# Side-chain replacements in a minibinder against bacterial 1-phosphofructokinase

Target sequence: MLASMIYTMTLNPCLDRHLEVDDLVLDDANRIKQETRYPAGKGIDVSVVIAELGGHSTALGFVGGYAGLELEGMLINRGVHCEFTRISGETRTNIHIFNRATGHQTSLNASGPTIKDAELGALCHQLRHLDPEPDYLVLSGSVPKGVNAKIYQQMTSWMHEQKVRVALDSDGEPFREAVRMRPYLIKPNLHELSRYFETDLRSADVQEIAVRCHHFLELGVEMVVVSMGSRGLLVRTAEITLRARVPKVEVLSTIGSGDSVIGGMVCELARGGSLVDAVRQGAACGTATAMTPGTALCRSEDVHQLMQQVQVEPLDVIT

Starting binder sequence: MTREERRMFERYKRFVLNFMEEYGVEVTEDEIFDMVMRSDNFVEFLDLFFNLNDEKGYVFERR

Modelled complex:
Amino acid sequence: MLASMIYTMTLNPCLDRHLEVDDLVLDDANRIKQETRYPAGKGIDVSVVIAELGGHSTALGFVGGYAGLELEGMLINRGVHCEFTRISGETRTNIHIFNRATGHQTSLNASGPTIKDAELGALCHQLRHLDPEPDYLVLSGSVPKGVNAKIYQQMTSWMHEQKVRVALDSDGEPFREAVRMRPYLIKPNLHELSRYFETDLRSADVQEIAVRCHHFLELGVEMVVVSMGSRGLLVRTAEITLRARVPKVEVLSTIGSGDSVIGGMVCELARGGSLVDAVRQGAACGTATAMTPGTALCRSEDVHQLMQQVQVEPLDVIT
Amino acid sequence: MTREERRMFERYKRFVLNFMEEYGVEVTEDEIFDMVMRSDNFVEFLDLFFNLNDEKGYVFERR
């Protein structure tokens, strides 16, 4: 049996620098007391989680400059296979400062390099001719300068024509356009759903959320995965609705929790696992990532322990 | 053709010429013009361009 091929797309990856200072003093020199660097970008996070679970994926996207070389080197060291498109601009660096004296976190986020037509053309050519042929493609993250927002719509369309299962995790106009191209899986959170439906769903009960998911099923999406933070996951297909409940954990950072849900689910689905098992692993991965600091992602040991505590149950949707 | 349309045509033509040089495909200026006039942005142009090349049976190999 041939192994399922998972590709992840990160169009605007970054090098995350997490800095700690004793007491941040504005308009003066400060000393960094601790620095941790992470490879980052939503699709990259998915690849890192898949590798942590012992699965395989190929990371696609744009990298450039010395920051891009460092990012790729970090991914290779984590067991992620990379086939990035080289660009003339430099991969962005984001800076996150933790002030030990106040407990405050300050983020300095870069917009990223401008992508040239030839660079986008090369990446799109690569995507249309992937070898081995993809079974899954994860599309997530921000769209860089020089790339039209319809890129996710177009990539989803191309992949759908090739019968590739697209996992789409985007927001705003790129999401609204791409979701109509029938991605296999979408993973909105409650804030994203609230923006999409222009209704505050953050405190909605699971029945209302499940009813709202029907909209995406009618558009042709096969699987709607709603992440609800500590409330767990709600997953709806045409055949079944599942509710995953997660144990309480000490939350250190929710950065990458959504990406970890996708990584856990896609990894299990790609190896022929059941939907119930994929939902359990996705919920465990998201929860395990919440237990880690900064942009660190879930550890396999935590995921395996949490999988024993995640409860996945069918939910009858009342219409 | 407007100034903006002419600017888009020259931009996309430049892309096509570079791509033809690197991958050995052939696209006429009339074909480029038709695709530009049917596109609102470069992503839509790329879709038309790749579909045209598929119809012609080109194999994209770097030179």

The site on 1-phosphofructokinase comprises two helical stretches, D117 to R128 and K150 to Q162, and their adjoining loops. It mixes nonpolar residues, such as L120, C124 and I151, with polar and charged ones. The 63-residue binder meets it with helices 1 and 3 and a C-terminal loop. Residues numbered above 100 belong to the target.

All structures and binding outcomes here come from prediction, and none has been measured. Each design is made from the incumbent, the best design so far, and compared with it.

## Design 1: R11L, F19Y, Y23F

Together, R11L, F19Y and Y23F in helix 1 leave predicted binding about the same. Leucine gives up the salt bridge from R11 to target D117, while Y19 adds a hydrogen bond to target H125 and F23 stays against that histidine. Elsewhere, binder F15 loses D117 and binder R62 gains the target's H129–D131 loop. Gains may offset losses, and the starting design remains the incumbent.

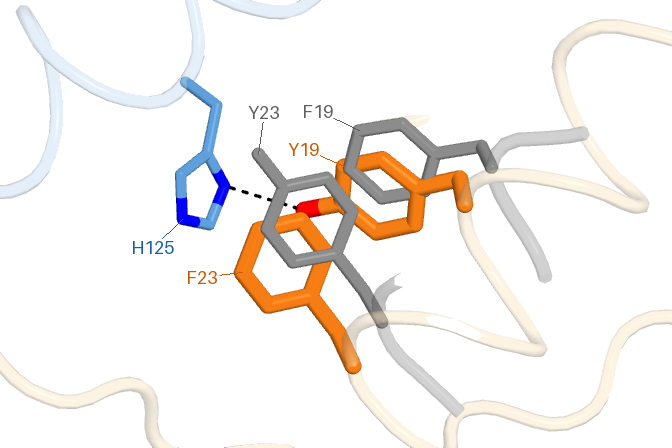
F19Y and Y23F beside target H125, with old side chains in gray, new ones in orange and target residues in blue. The close-ups each come from a single predicted structure, whose polar contacts are dashed; the description keeps to bonds found in a majority of the models.

## Design 2: E44F

The replacement E44F, in helix 3, gives a far poorer predicted binder. The glutamate only grazes target K150, yet with phenylalanine the binder can no longer be placed reliably. So slight a contact does not explain the loss, though a large aromatic ring may be ill suited to this polar rim.

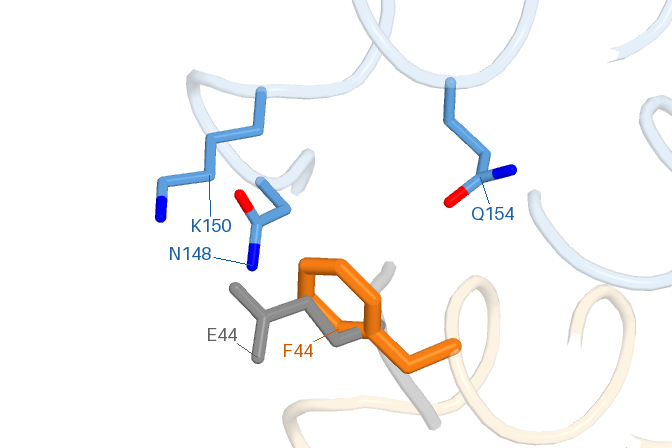
E44F with target N148, K150 and Q154.

## Design 3: D47Y

D47Y, also in helix 3, is predicted to destabilize the complex severely. Aspartate forms hydrogen bonds with target Q154 and W158. Tyrosine touches both but bonds to neither, and binder L46 loses contact with target C124. The position appears to suit a short hydrogen-bond acceptor that lets the helices sit close.

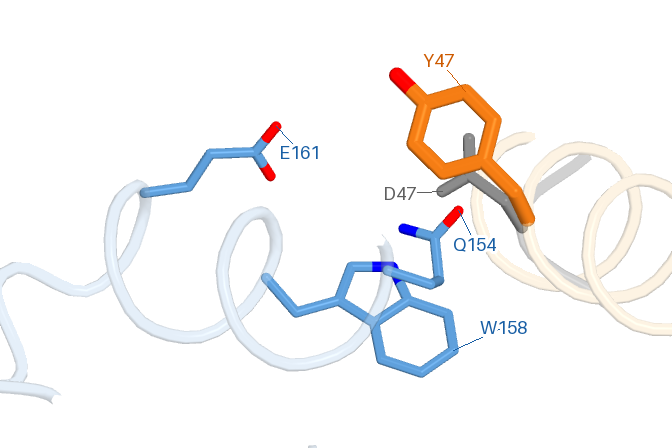
D47Y with target Q154, W158 and E161.

## Design 4: F42Y, L46N, F60L

Combining F42Y and L46N in helix 3 with F60L in the terminal loop makes a much poorer predicted binder, with no dependable bound arrangement. In the incumbent, F42 and L46 share target L120, L46 also covers G121 and C124, and F60 lies against H125 and H129. Burying a polar amide at 46 is a plausible cause, but the replacements cannot be separated.

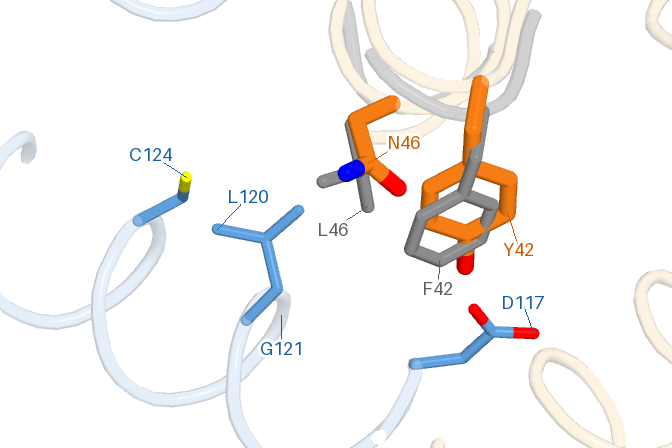
F42Y and L46N laid onto the incumbent's pose, with target D117, L120, G121 and C124.

## Design 5: F15R, N41T, V43E

The set F15R, N41T and V43E is predicted to destabilize the complex greatly, leaving the binder's placement uncertain. F15 of helix 1 originally covers target D117, A118 and G121, loop residue N41 meets N148, and V43 of helix 3 fits among N148, I151 and Q154. Putting charges where nonpolar groups sat probably carries a desolvation cost, although no single replacement can be blamed.

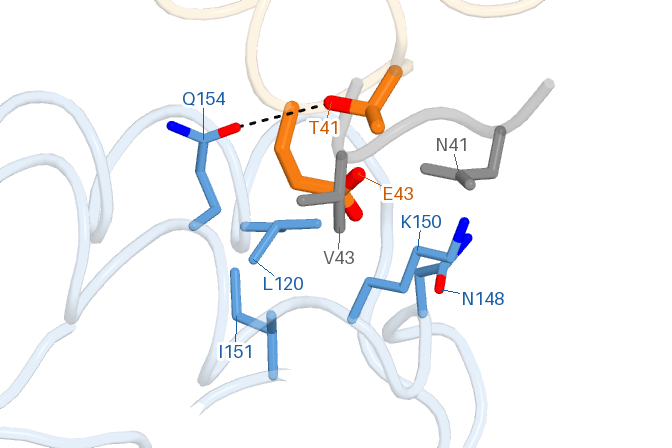
V43E and N41T with target L120, N148, K150, I151 and Q154.

## Design 6: N53L

With N53L in helix 3, the design is a far better predicted binder and becomes the incumbent. Neither asparagine nor leucine touches the target consistently, and a new contact between binder R62 and target D131 hardly explains so large a gain. Leucine favors helices more than asparagine does, so it may steady the binder's own fold.

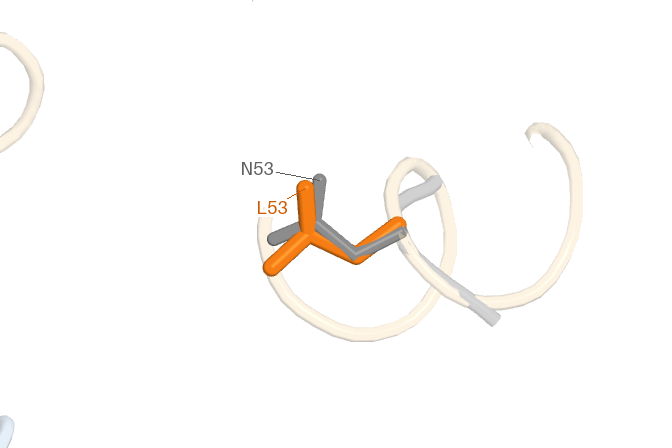
N53L, with no target residue near enough to be drawn.

## Design 7: F60Q

F60Q, in the terminal loop, yields a poorer predicted binder. Phenylalanine rests against target H125 and H129. Glutamine hydrogen-bonds to both, but fits closely against H125 alone, and binder R62 loses D131. An aromatic face seems to serve these histidines better than hydrogen bonds, for which water competes.

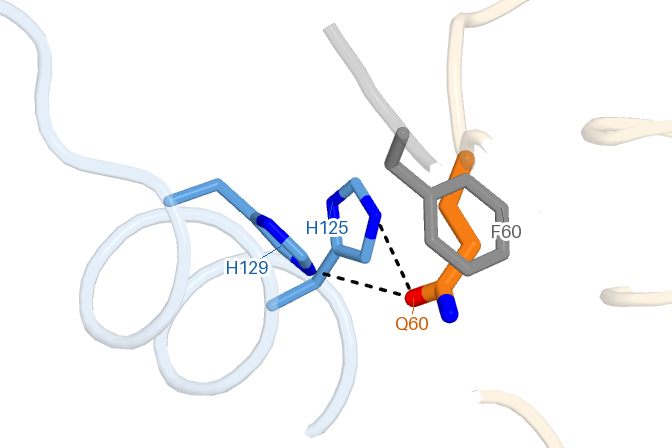
F60Q with target H125 and H129.

## Design 8: E44Q

Predicted stability is essentially unchanged by E44Q. Like glutamate, glutamine only brushes target K150. The negative charge therefore seems dispensable, which suggests that the trouble with E44F lies in the ring's bulk or hydrophobicity. The incumbent keeps E44.

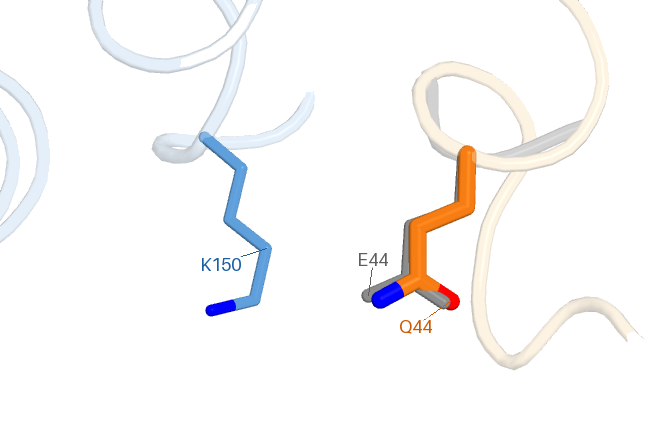
E44Q beside target K150.

## Design 9: R63V

At the binder's C-terminus, R63V makes neither a better nor a poorer predicted binder. Valine adds a contact with target Q126 and retains the hydrogen bonds to H129 and D131. These join backbone to backbone, which probably explains why the side chain matters little. R63 stays.

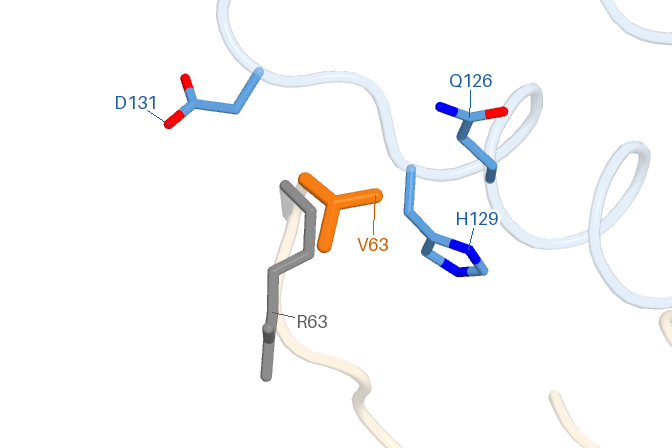
R63V with target Q126, H129 and D131.

## Design 10: F60M

The replacement F60M is predicted to destabilize the complex. Methionine reaches the same target histidines, H125 and H129, but binder R62 again loses D131. Taken with F60Q, this suggests that a flexible chain, polar or not, is a weak substitute for a flat, rigid ring, which may also help position the loop.

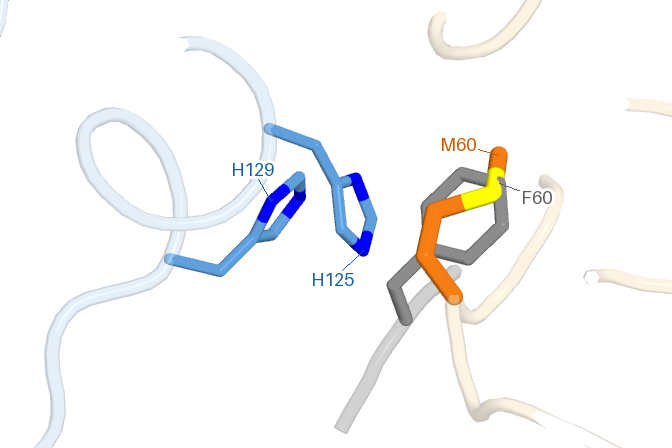
F60M with target H125 and H129.

## Design 11: F15Y, F33L, D47N

F15Y, F33L and D47N, one in each helix, together give a better predicted binder, and all join N53L in the new incumbent. Y15 still covers target A118 and G121, small residues that leave room for a ring, but no longer meets D117. Position 33 has no lasting target contact before or after, and N47 preserves the hydrogen bonds to Q154 and W158. The contacts do not reveal the source of the gain.

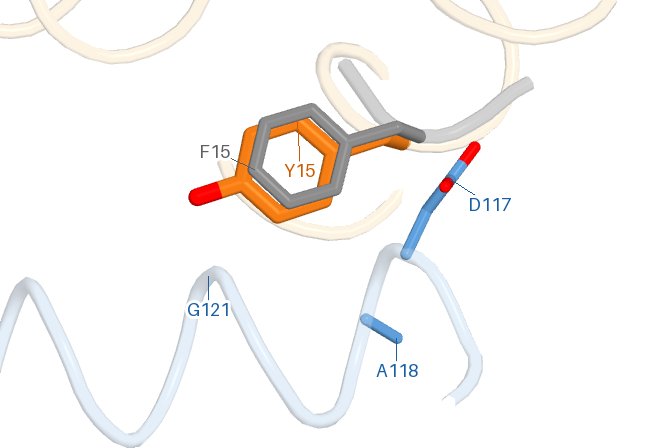
F15Y with target D117, A118 and G121.

## Design 12: N47D

The reversion N47D leaves the complex about as stable in prediction. Both side chains hydrogen-bond to target Q154 and W158, so size and an accepting oxygen appear to matter more than charge. By inference, the preceding gain owes more to F15Y, F33L or both. The incumbent retains N47.

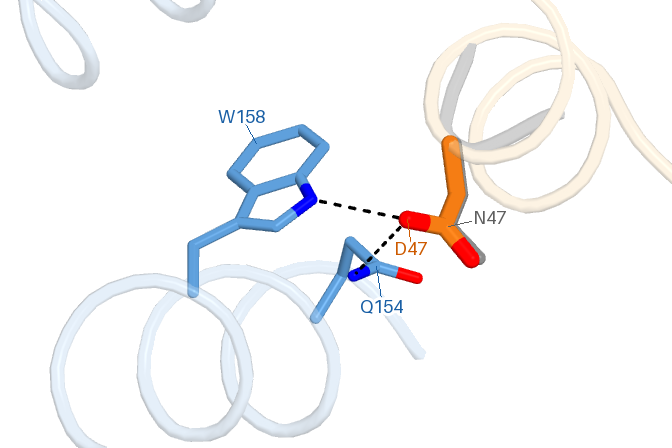
N47D with target Q154 and W158.

## Design 13: F50T

F50T, in helix 3, produces a poorer predicted binder. Phenylalanine spans the two target helices, touching C124, H125 and R128 on one and W158 on the other. Threonine reaches only R128, and probably leaves the space between them unfilled.

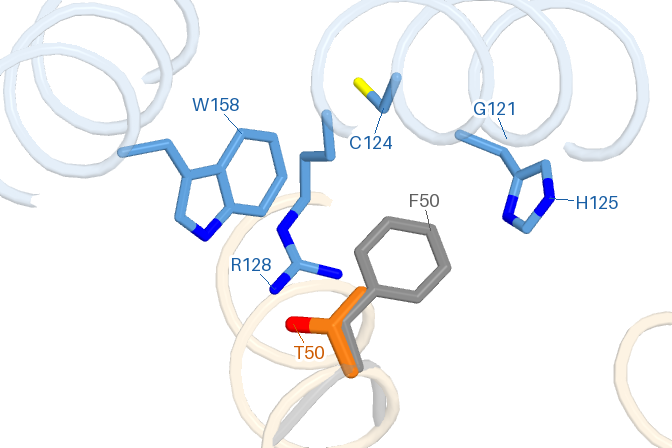
F50T with target G121, C124, H125, R128 and W158.

## Design 14: R11Y

In helix 1, R11Y is predicted to destabilize the complex. The salt bridge to target D117 gives way to a hydrogen bond, and binder F42 loses target L120. Charge pairing may contribute, but design 1 gives it up without net cost. Either the other replacements compensate there, or the disturbance of F42 matters more here.

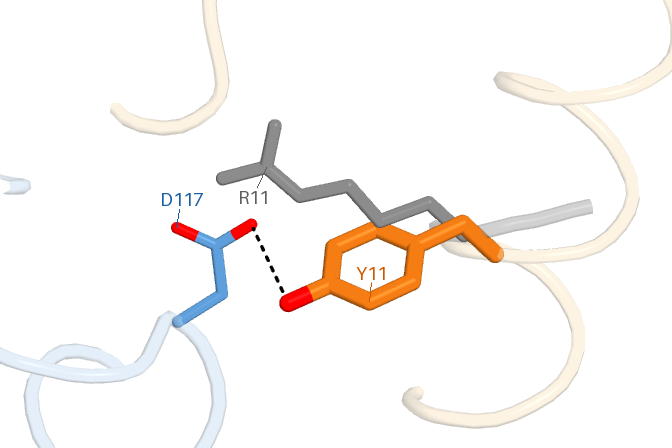
R11Y beside target D117.

## Design 15: R11E, V43Q, N51R

The design bearing R11E, V43Q and N51R is a far poorer predicted binder, and no convincing complex emerges. In the incumbent's arrangement, E11 would face the like charge of target D117, and Q43 would put a longer, polar chain against I151. N51, in helix 3, has no regular target contact to lose. Repulsion and crowding are both plausible, but neither is isolated.

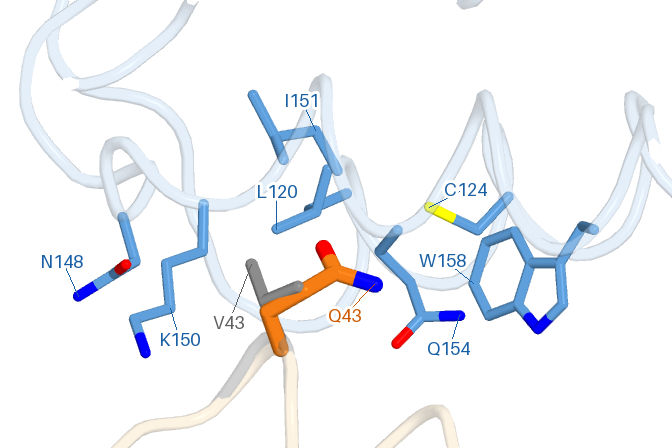
V43Q laid onto the incumbent's pose, with target residues including N148, I151 and Q154.

## Design 16: Y12N, N47V, F60T

Made together, Y12N, N47V and F60T are predicted to destabilize the complex sharply, and its geometry becomes unreliable. Y12 in helix 1 merely skims target D117 in the incumbent. Valine cannot supply the side-chain hydrogen bonds to Q154 and W158, and threonine offers H125 and H129 no ring. Any of the three may contribute.

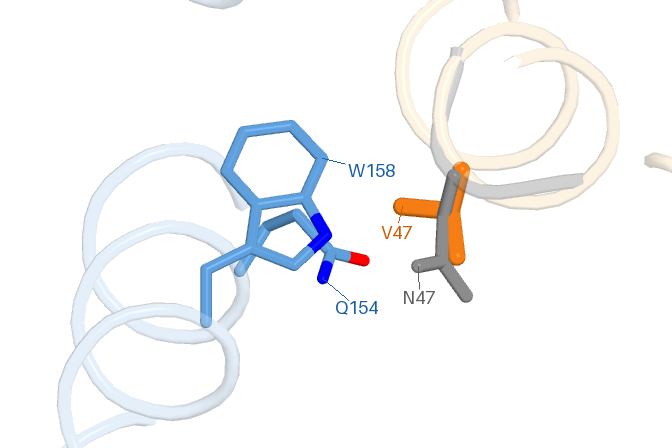
N47V laid onto the incumbent's pose, with target Q154 and W158.

## Design 17: R11Y, F50Y, F60S

R11Y, F50Y and F60S make a much poorer predicted binder. Y11 again trades the salt bridge to target D117 for a hydrogen bond. Y50 keeps C124, R128 and W158, but bonds to the backbone of H125 instead of lying against that residue. S60 loses H125 and scarcely reaches H129. Binder F42 and L46 both lose L120, and R62 loses a salt bridge to target E133. Since R11Y and other replacements of F60 are unfavorable alone, the effect of F50Y remains unknown.

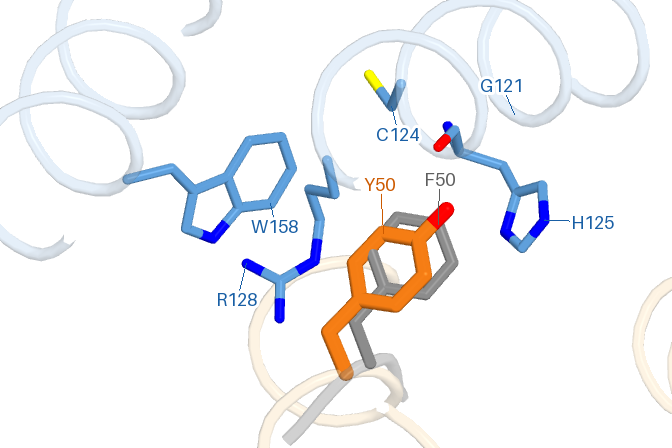
F50Y with target G121, C124, H125, R128 and W158.

## The final design

The best design overall is design 11, which carries F15Y, F33L, D47N and N53L. It is a far better predicted binder than the start, and its interface is modelled with confidence.

Final sequence: MTREERRMFERYKRYVLNFMEEYGVEVTEDEILDMVMRSDNFVEFLNLFFNLLDEKGYVFERR

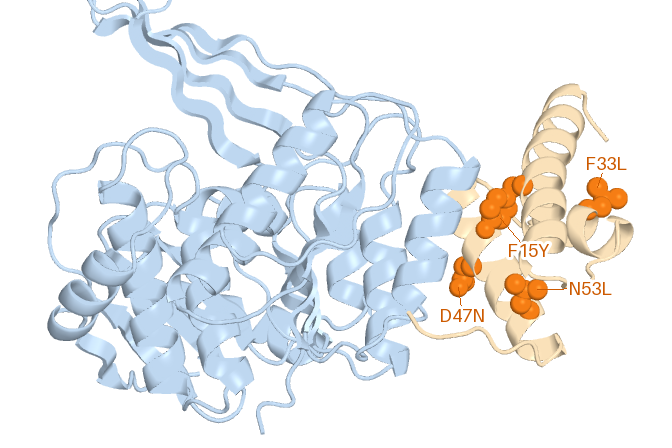
The whole final complex, with the target in pale blue, the binder in pale orange and side chains that differ from the start as orange spheres.

## What this target wants from a binder

The predictions favor a nonpolar face on binder helix 3, with F50 bridging target C124, H125, R128 and W158, and a further phenylalanine at 60 against H125 and H129. Binder F42, V43 and L46 extend that face over L120 and I151, and a ring at 15 covers A118 and G121, although these positions are varied only in combination.

Among polar contacts, they favor asparagine or aspartate at 47 for target Q154 and W158, and arginine over tyrosine at 11 for D117. Binder D54 pairs with R128 and R62 with E133, but neither is tested. Position 44 accepts glutamate or glutamine, and 63 accepts arginine or valine. Leucine at 53 is strongly favored despite making no consistent target contact.

The predictions argue against aromatic bulk at 44 or 47, a small residue at 50, loss of the ring at 60 and, less certainly, charges or amides at 15, 43 and 46.